# Antibody Fv variants against NifT

The target is the nitrogen fixation protein NifT. The modelled site lies mostly on its β-strands and neighbouring loops.

Target sequence: MKVMIRRNAAGELSAYVPKKDLEEPIVSQEKPEMWGGTVTLANGWQLVLPEMAEGTTLPITVDARKLAGSDD

Starting Fv: VH: EVQLVQSGAEVKKPGSSVKVSCKASGGTFSKSLISWVRQAPGQGLEWMGGIVPDYGAINYAQKFQGRVTITADESTSTAYMELSSLRSEDTAVYYCARDNFLTQNGLDSWGQGTLVTVSS VL: NFMLTQPHSVSESPGKTVTISCTRSSGNIGDNYIYWYQQRPGSAPTTVIYRDDERPSGVPDRFSGSIDSSSNSASLTISGLKTEDEADYYCQSEDDTPGGLVFGGGTKLTVL

Folding the sequences together gives this model.
Amino acid sequence: MKVMIRRNAAGELSAYVPKKDLEEPIVSQEKPEMWGGTVTLANGWQLVLPEMAEGTTLPITVDARKLAGSDD
Amino acid sequence: EVQLVQSGAEVKKPGSSVKVSCKASGGTFSKSLISWVRQAPGQGLEWMGGIVPDYGAINYAQKFQGRVTITADESTSTAYMELSSLRSEDTAVYYCARDNFLTQNGLDSWGQGTLVTVSS
Amino acid sequence: NFMLTQPHSVSESPGKTVTISCTRSSGNIGDNYIYWYQQRPGSAPTTVIYRDDERPSGVPDRFSGSIDSSSNSASLTISGLKTEDEADYYCQSEDDTPGGLVFGGGTKLTVL
């Protein structure tokens, strides 16, 4: 799914899913730089983010995949 | 690149269970979704469920919830699908197929299929 | 939590163009990538289109995929039709809620 990684008005990292008009804070990350690993959203979703070039700036839209069972 | 080799054909009685294996050859399940897809004679493809072994994430199709169990053993690069309470309608070819996150080419590797025949 | 509907069968003559439709029942066709698989009798399926409109290496450029938001459908188009194209074709997408794969019912292509 297309997901925009950005900072919200409070300066927090968030994932915005344009097709669902859904924005959720990122509450944990597998990797410190988030890329090439999973992030967990406040709604319980886990998204696998692609590898990205070092120094990738926000906001950016990427192809991410939701892990099954991550919303329970 | 990754080749999927499945266990051999099985003949089962109604009410029993079957467990089909799917072994990766020439690679691992790293960054992979392993799906189980069946096809009854003369019918279309039916997704049963899948597993992401790296994260232990499992999803089942609602139709099979409660009858199917999908597991993986990363040390042997082998996935398993077990279907319980078999009925004659479960007679089908059962495929495993891999989706590589990095390429996102969909189900880009398929096992040879395992025929499961359920008869009295 | 949606279905993908394909015509049961299509037929066309060698050298002509055929289009196989894949209509999404709820939500938007563009919400998730569409994949197309070819299956010949006795064989496992193989990918002919991935990510809506991309071809794997080795798939001829006479195979193309497209998305039509107005009809909420995807299409597989095969131009310059060859007898070797006679097969079953399946579209597939991903259902993000609850998350899983969705296959179309399949289309039998006959080359007359």

Binder residues carry H: (heavy chain) or L: (light chain), target residues have no prefix, and numbering is sequential along each chain. All structures and outcomes here are model predictions, with no experiment behind them. Each candidate is made from, and compared with, the template, the best design so far.

## CDR-L1 and CDR-H3 around Lys19 and Arg65

L:D31S lowers predicted affinity. L:Asp31 only grazes Lys19, so losing a weak charge attraction may matter, but the serine variant has no reliable pose to support this.

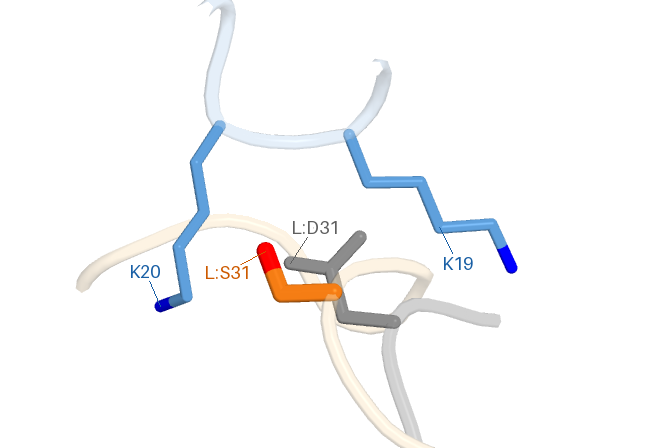
L:D31S is shown with the old side chain in gray, the new one in orange, and target Lys19 and Lys20 in blue. The close-ups each come from a single predicted structure, whose polar contacts are dashed; the text follows the consensus of the predictions, so the two can differ.

With H:D99E + H:F101L, predicted binding is far stronger, and this candidate becomes the template. The longer H:Glu99 keeps the salt bridge to Arg65, while H:Leu101 rests against Val48 and Arg65 as phenylalanine did. The pose shifts: H:Leu102 gains packing with Gly36 and a backbone-to-backbone hydrogen bond with Glu51, H:Gln104 bonds to the Val48 backbone, and L:Tyr33 loses its bond to Asp63. CDR-H3 may sit better overall, though neither mutation can be credited alone.

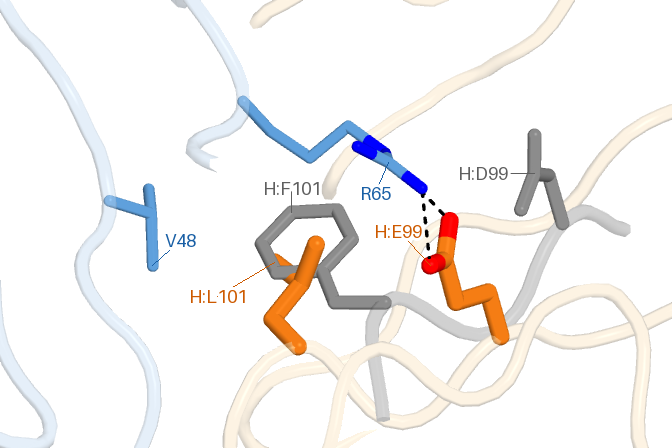
H:D99E + H:F101L beside Val48 and Arg65.

Predicted affinity falls with L:I34V. Neither side chain touches the target consistently, so the contacts leave this unexplained.

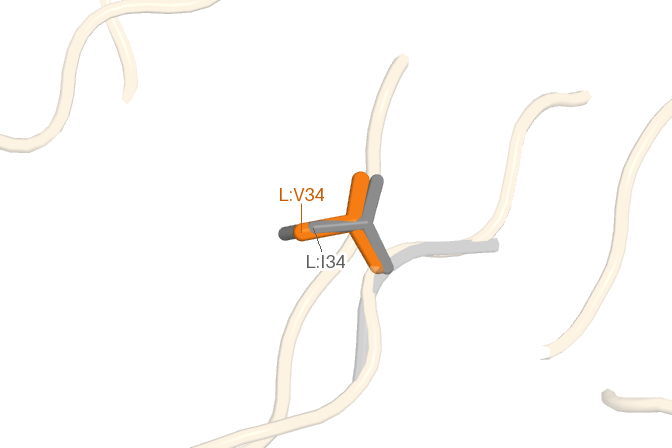
L:I34V, with no target residue near enough to draw.

H:L102H is predicted to be harmful. Histidine retains leucine's contacts with Gly36 and Glu51 and adds hydrogen bonds to both. These may not repay the cost of stripping water from a polar ring.

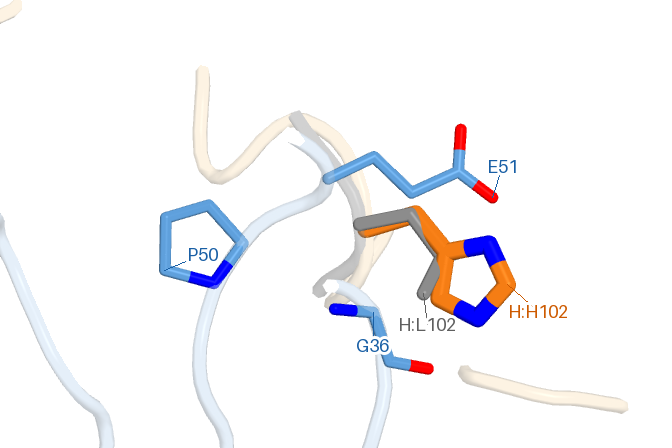
H:L102H beside Gly36, Pro50 and Glu51.

## The light chain at the target's N-terminus

L:E94V leaves predicted binding about the same, and the template stands. Glutamate touches Met1 and bonds to its backbone, but lies near the like-charged Asp63; valine leans on Arg65 instead. L:Tyr33 regains its Asp63 bond, while bonds from H:Gln104 to Val48 and L:Gly30 to Lys2 disappear, so gains and losses plausibly cancel.

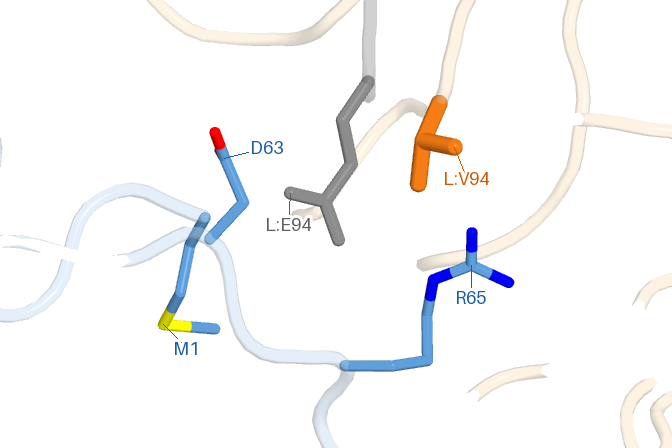
L:E94V among Met1, Asp63 and Arg65.

For L:N32L, predicted binding is weaker. Asparagine just brushes Met1, Lys2 and Lys19, whereas leucine settles against Met1 and Lys19. This lysine-rich edge may prefer a small polar neighbour.

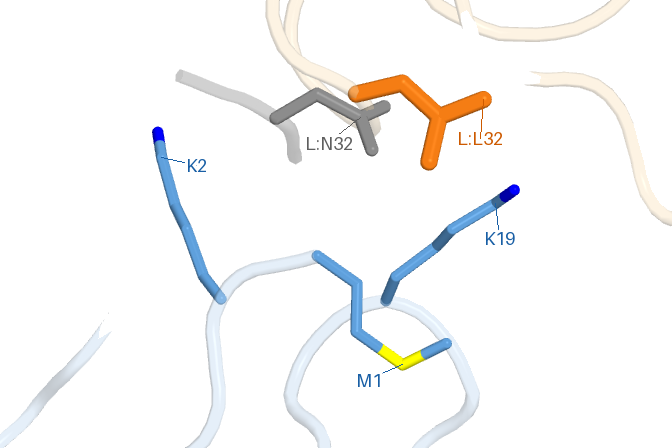
L:N32L beside Met1, Lys2 and Lys19.

L:N32H also lowers predicted affinity. Histidine lies against Met1, but hydrogen bonds from H:Gln104 to Val48 and L:Tyr35 to Asp63 are lost. Both replacements are bulkier than asparagine, suggesting limited room.

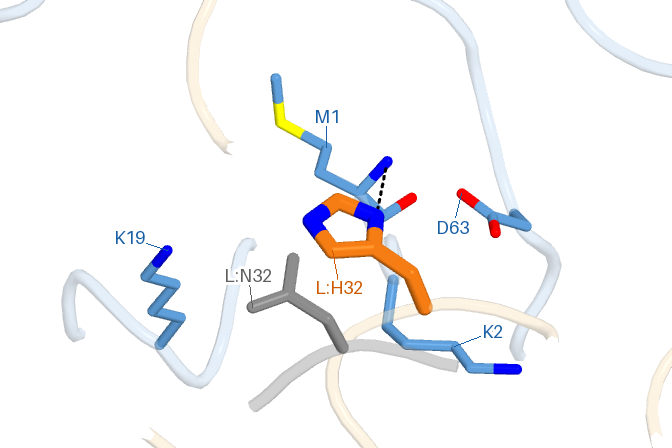
L:N32H with Met1, Lys2, Lys19 and Asp63.

## Around Glu30 and the Asp63–Arg65 strand

Predicted binding is far weaker with H:Y55D + L:Y33W. In the template, H:Tyr55 hydrogen-bonds to Glu30 and covers Thr38 and Leu67, while L:Tyr33 lies against Lys2 and Asp63. Aspartate could repel Glu30 and tryptophan could crowd its neighbours, but the candidate's pose is uncertain and the effects cannot be separated.

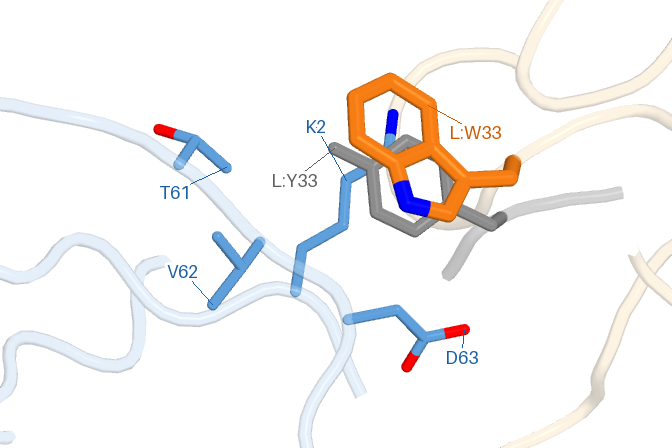
L:Y33W beside Lys2, Thr61, Val62 and Asp63.

H:Q104Y + L:E94L is predicted to be harmless, but offers no gain and is not kept. Glutamine's bonds to the Val48 and Asp63 backbones give way to tyrosine lying along Asp63–Arg65 and bonding to the Ala64 and Arg65 backbones. L:Leu94, like valine earlier, trades Met1 for Arg65. In the shifted pose, L:Tyr33 gains hydrogen bonds while H:Leu102 and L:Gly30 lose theirs, apparently an even exchange.

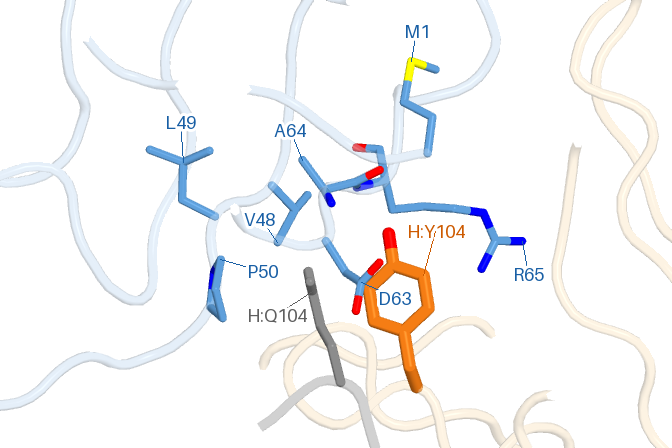
H:Q104Y with Met1, Val48–Pro50 and Asp63–Arg65.

Predicted affinity rises with L:G100I, which is carried into the template. Neither residue makes lasting target contact, so the effect is probably indirect, perhaps through a stiffer CDR-L3. The pose moves, bonding the L:Gly30 backbone to Lys19 and L:Tyr33 to Asp63. In return, H:Val52 leaves Leu67, and CDR-H3 loses its bonds to the Glu51 and Val48 backbones.

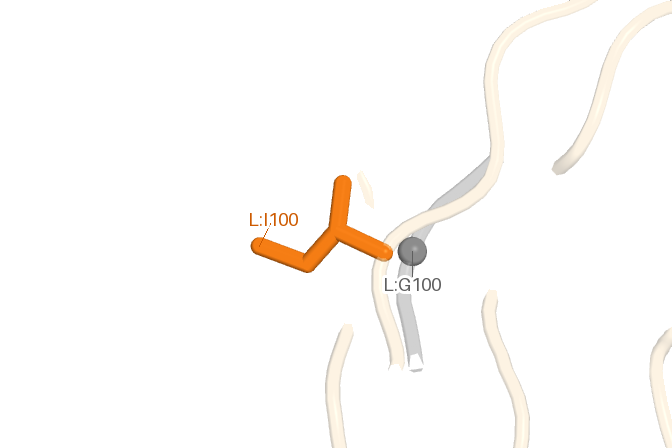
L:G100I, with the old binder laid onto the new pose and no target residue near enough to draw.

H:Q104D + L:G99Y makes predicted binding much weaker. Aspartate forms a salt bridge with Arg65, where glutamine simply rested against it. L:Gly99 skims Ala68, and its replacement only skims Arg65 and Leu67. Another acid beside H:Glu99 may be costly, or CDR-L3 may need this glycine; either way, an added salt bridge guarantees nothing.

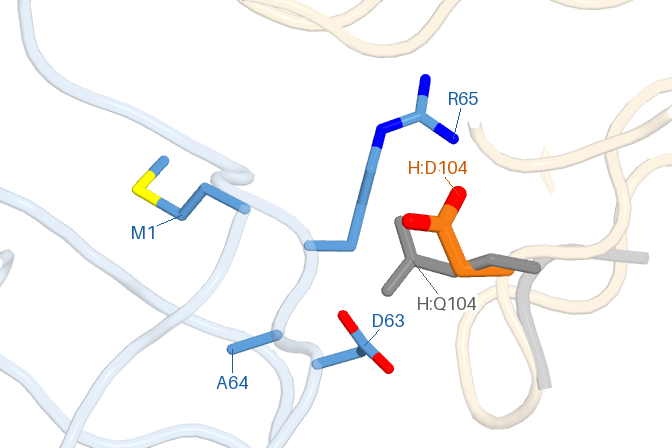
H:Q104D beside Met1, Asp63, Ala64 and Arg65.

With H:E99A, predicted affinity falls sharply. Alanine loses the Arg65 salt bridge and finds no stable contact in its place, and H:Gln104 also comes off Arg65. As a single mutation, it points clearly to this charge pair as an anchor.

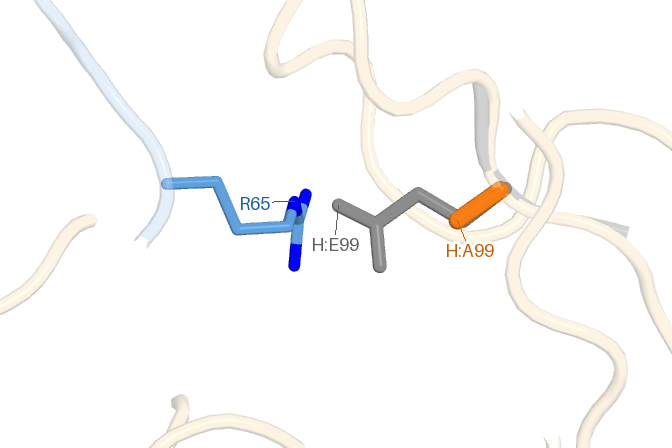
H:E99A beside Arg65.

## The loops around Leu67 and Gly36

H:Y55L + H:Q104P is predicted to be very harmful. Leucine still reaches Leu67 but gives up tyrosine's Glu30 bond and Thr38 contact, and H:Asp54 now sits near the like-charged Glu30. Proline keeps glutamine's Arg65 contact and adds Asp63, though it may strain the loop. Either mutation could be responsible.

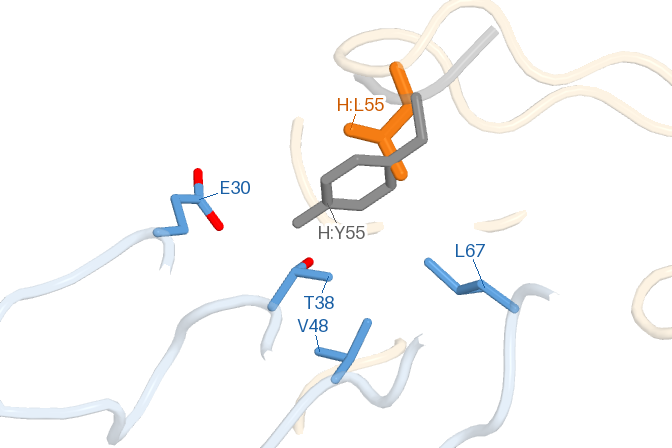
H:Y55L among Glu30, Thr38, Val48 and Leu67.

Predicted affinity is higher with H:A57I, which joins the template. Alanine touches Ala68, whereas isoleucine reaches Leu67, plausibly a better hydrophobic match. H:Tyr55 also gains packing against Glu30 and L:Arg51 forms a salt bridge with Asp63, although H:Leu101 leaves Val48.

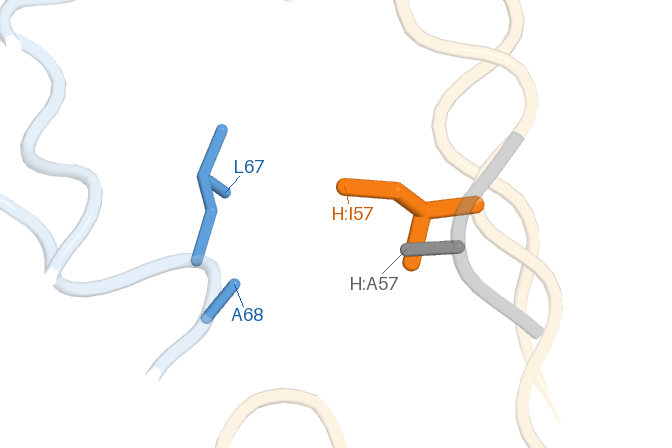
H:A57I beside Leu67 and Ala68.

H:L102V + L:P98L weakens predicted binding. The shorter valine meets Pro50 rather than Gly36 and Glu51. Proline's fit against Lys66 and Leu67 is replaced by a glancing leucine contact with Ala68. Lost packing at either site may outweigh the hydrogen bonds gained elsewhere, to Thr38 and Lys66.

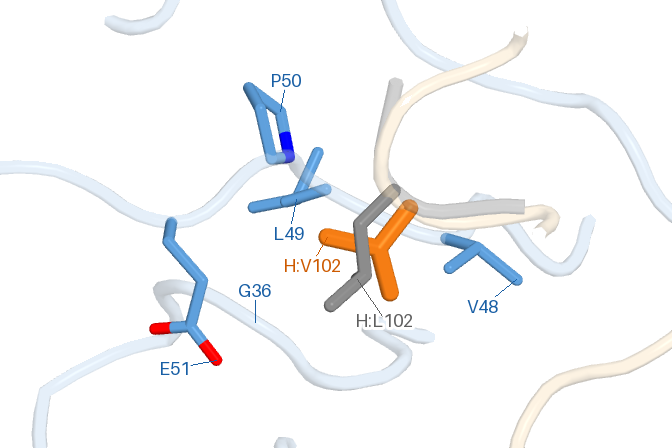
H:L102V with Gly36 and Val48–Glu51.

## The whole interface

The best design carries H:A57I + H:D99E + H:F101L + L:G100I. Its predicted binding is far stronger than that of the starting Fv, and its interface is confidently modelled.

Final Fv: VH: EVQLVQSGAEVKKPGSSVKVSCKASGGTFSKSLISWVRQAPGQGLEWMGGIVPDYGIINYAQKFQGRVTITADESTSTAYMELSSLRSEDTAVYYCARENLLTQNGLDSWGQGTLVTVSS VL: NFMLTQPHSVSESPGKTVTISCTRSSGNIGDNYIYWYQQRPGSAPTTVIYRDDERPSGVPDRFSGSIDSSSNSASLTISGLKTEDEADYYCQSEDDTPGILVFGGGTKLTVL

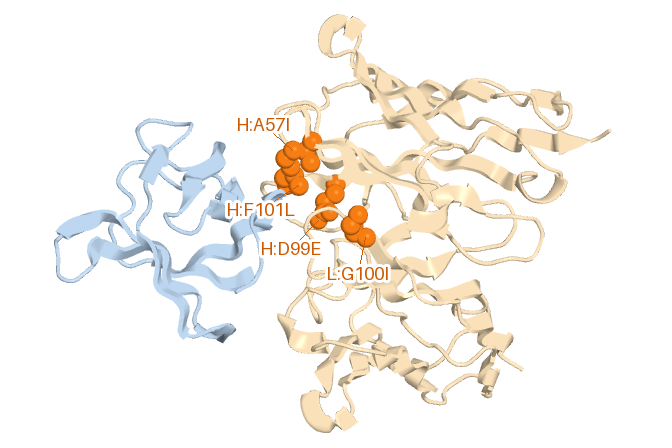
The final complex, with the target in pale blue, the binder in pale orange, and side chains that differ from the start as orange spheres.

The predictions favor an acid at H:99 facing Arg65, best as glutamate together with H:Leu101. Around Leu67 they favor hydrophobic packing from H:Ile57. H:Tyr55, which also bonds to Glu30, and L:Pro98 look worth keeping there, though both are changed only in pairs. H:Leu102 suits the Gly36–Glu51 edge, while L:Tyr33 and L:Arg51 give Asp63 a hydrogen bond and a countercharge. Away from direct contact, isoleucine is preferred at L:34 and L:100, and L:94 tolerates hydrophobic residues in the pose where they are tried.

The predictions argue against removing the acid at H:99 or L:31, enlarging L:Asn32, or placing histidine at H:102. Aspartate and proline at H:104 are also suspect, on paired evidence only. Extra polar contacts alone are a poor guide to predicted affinity for this target.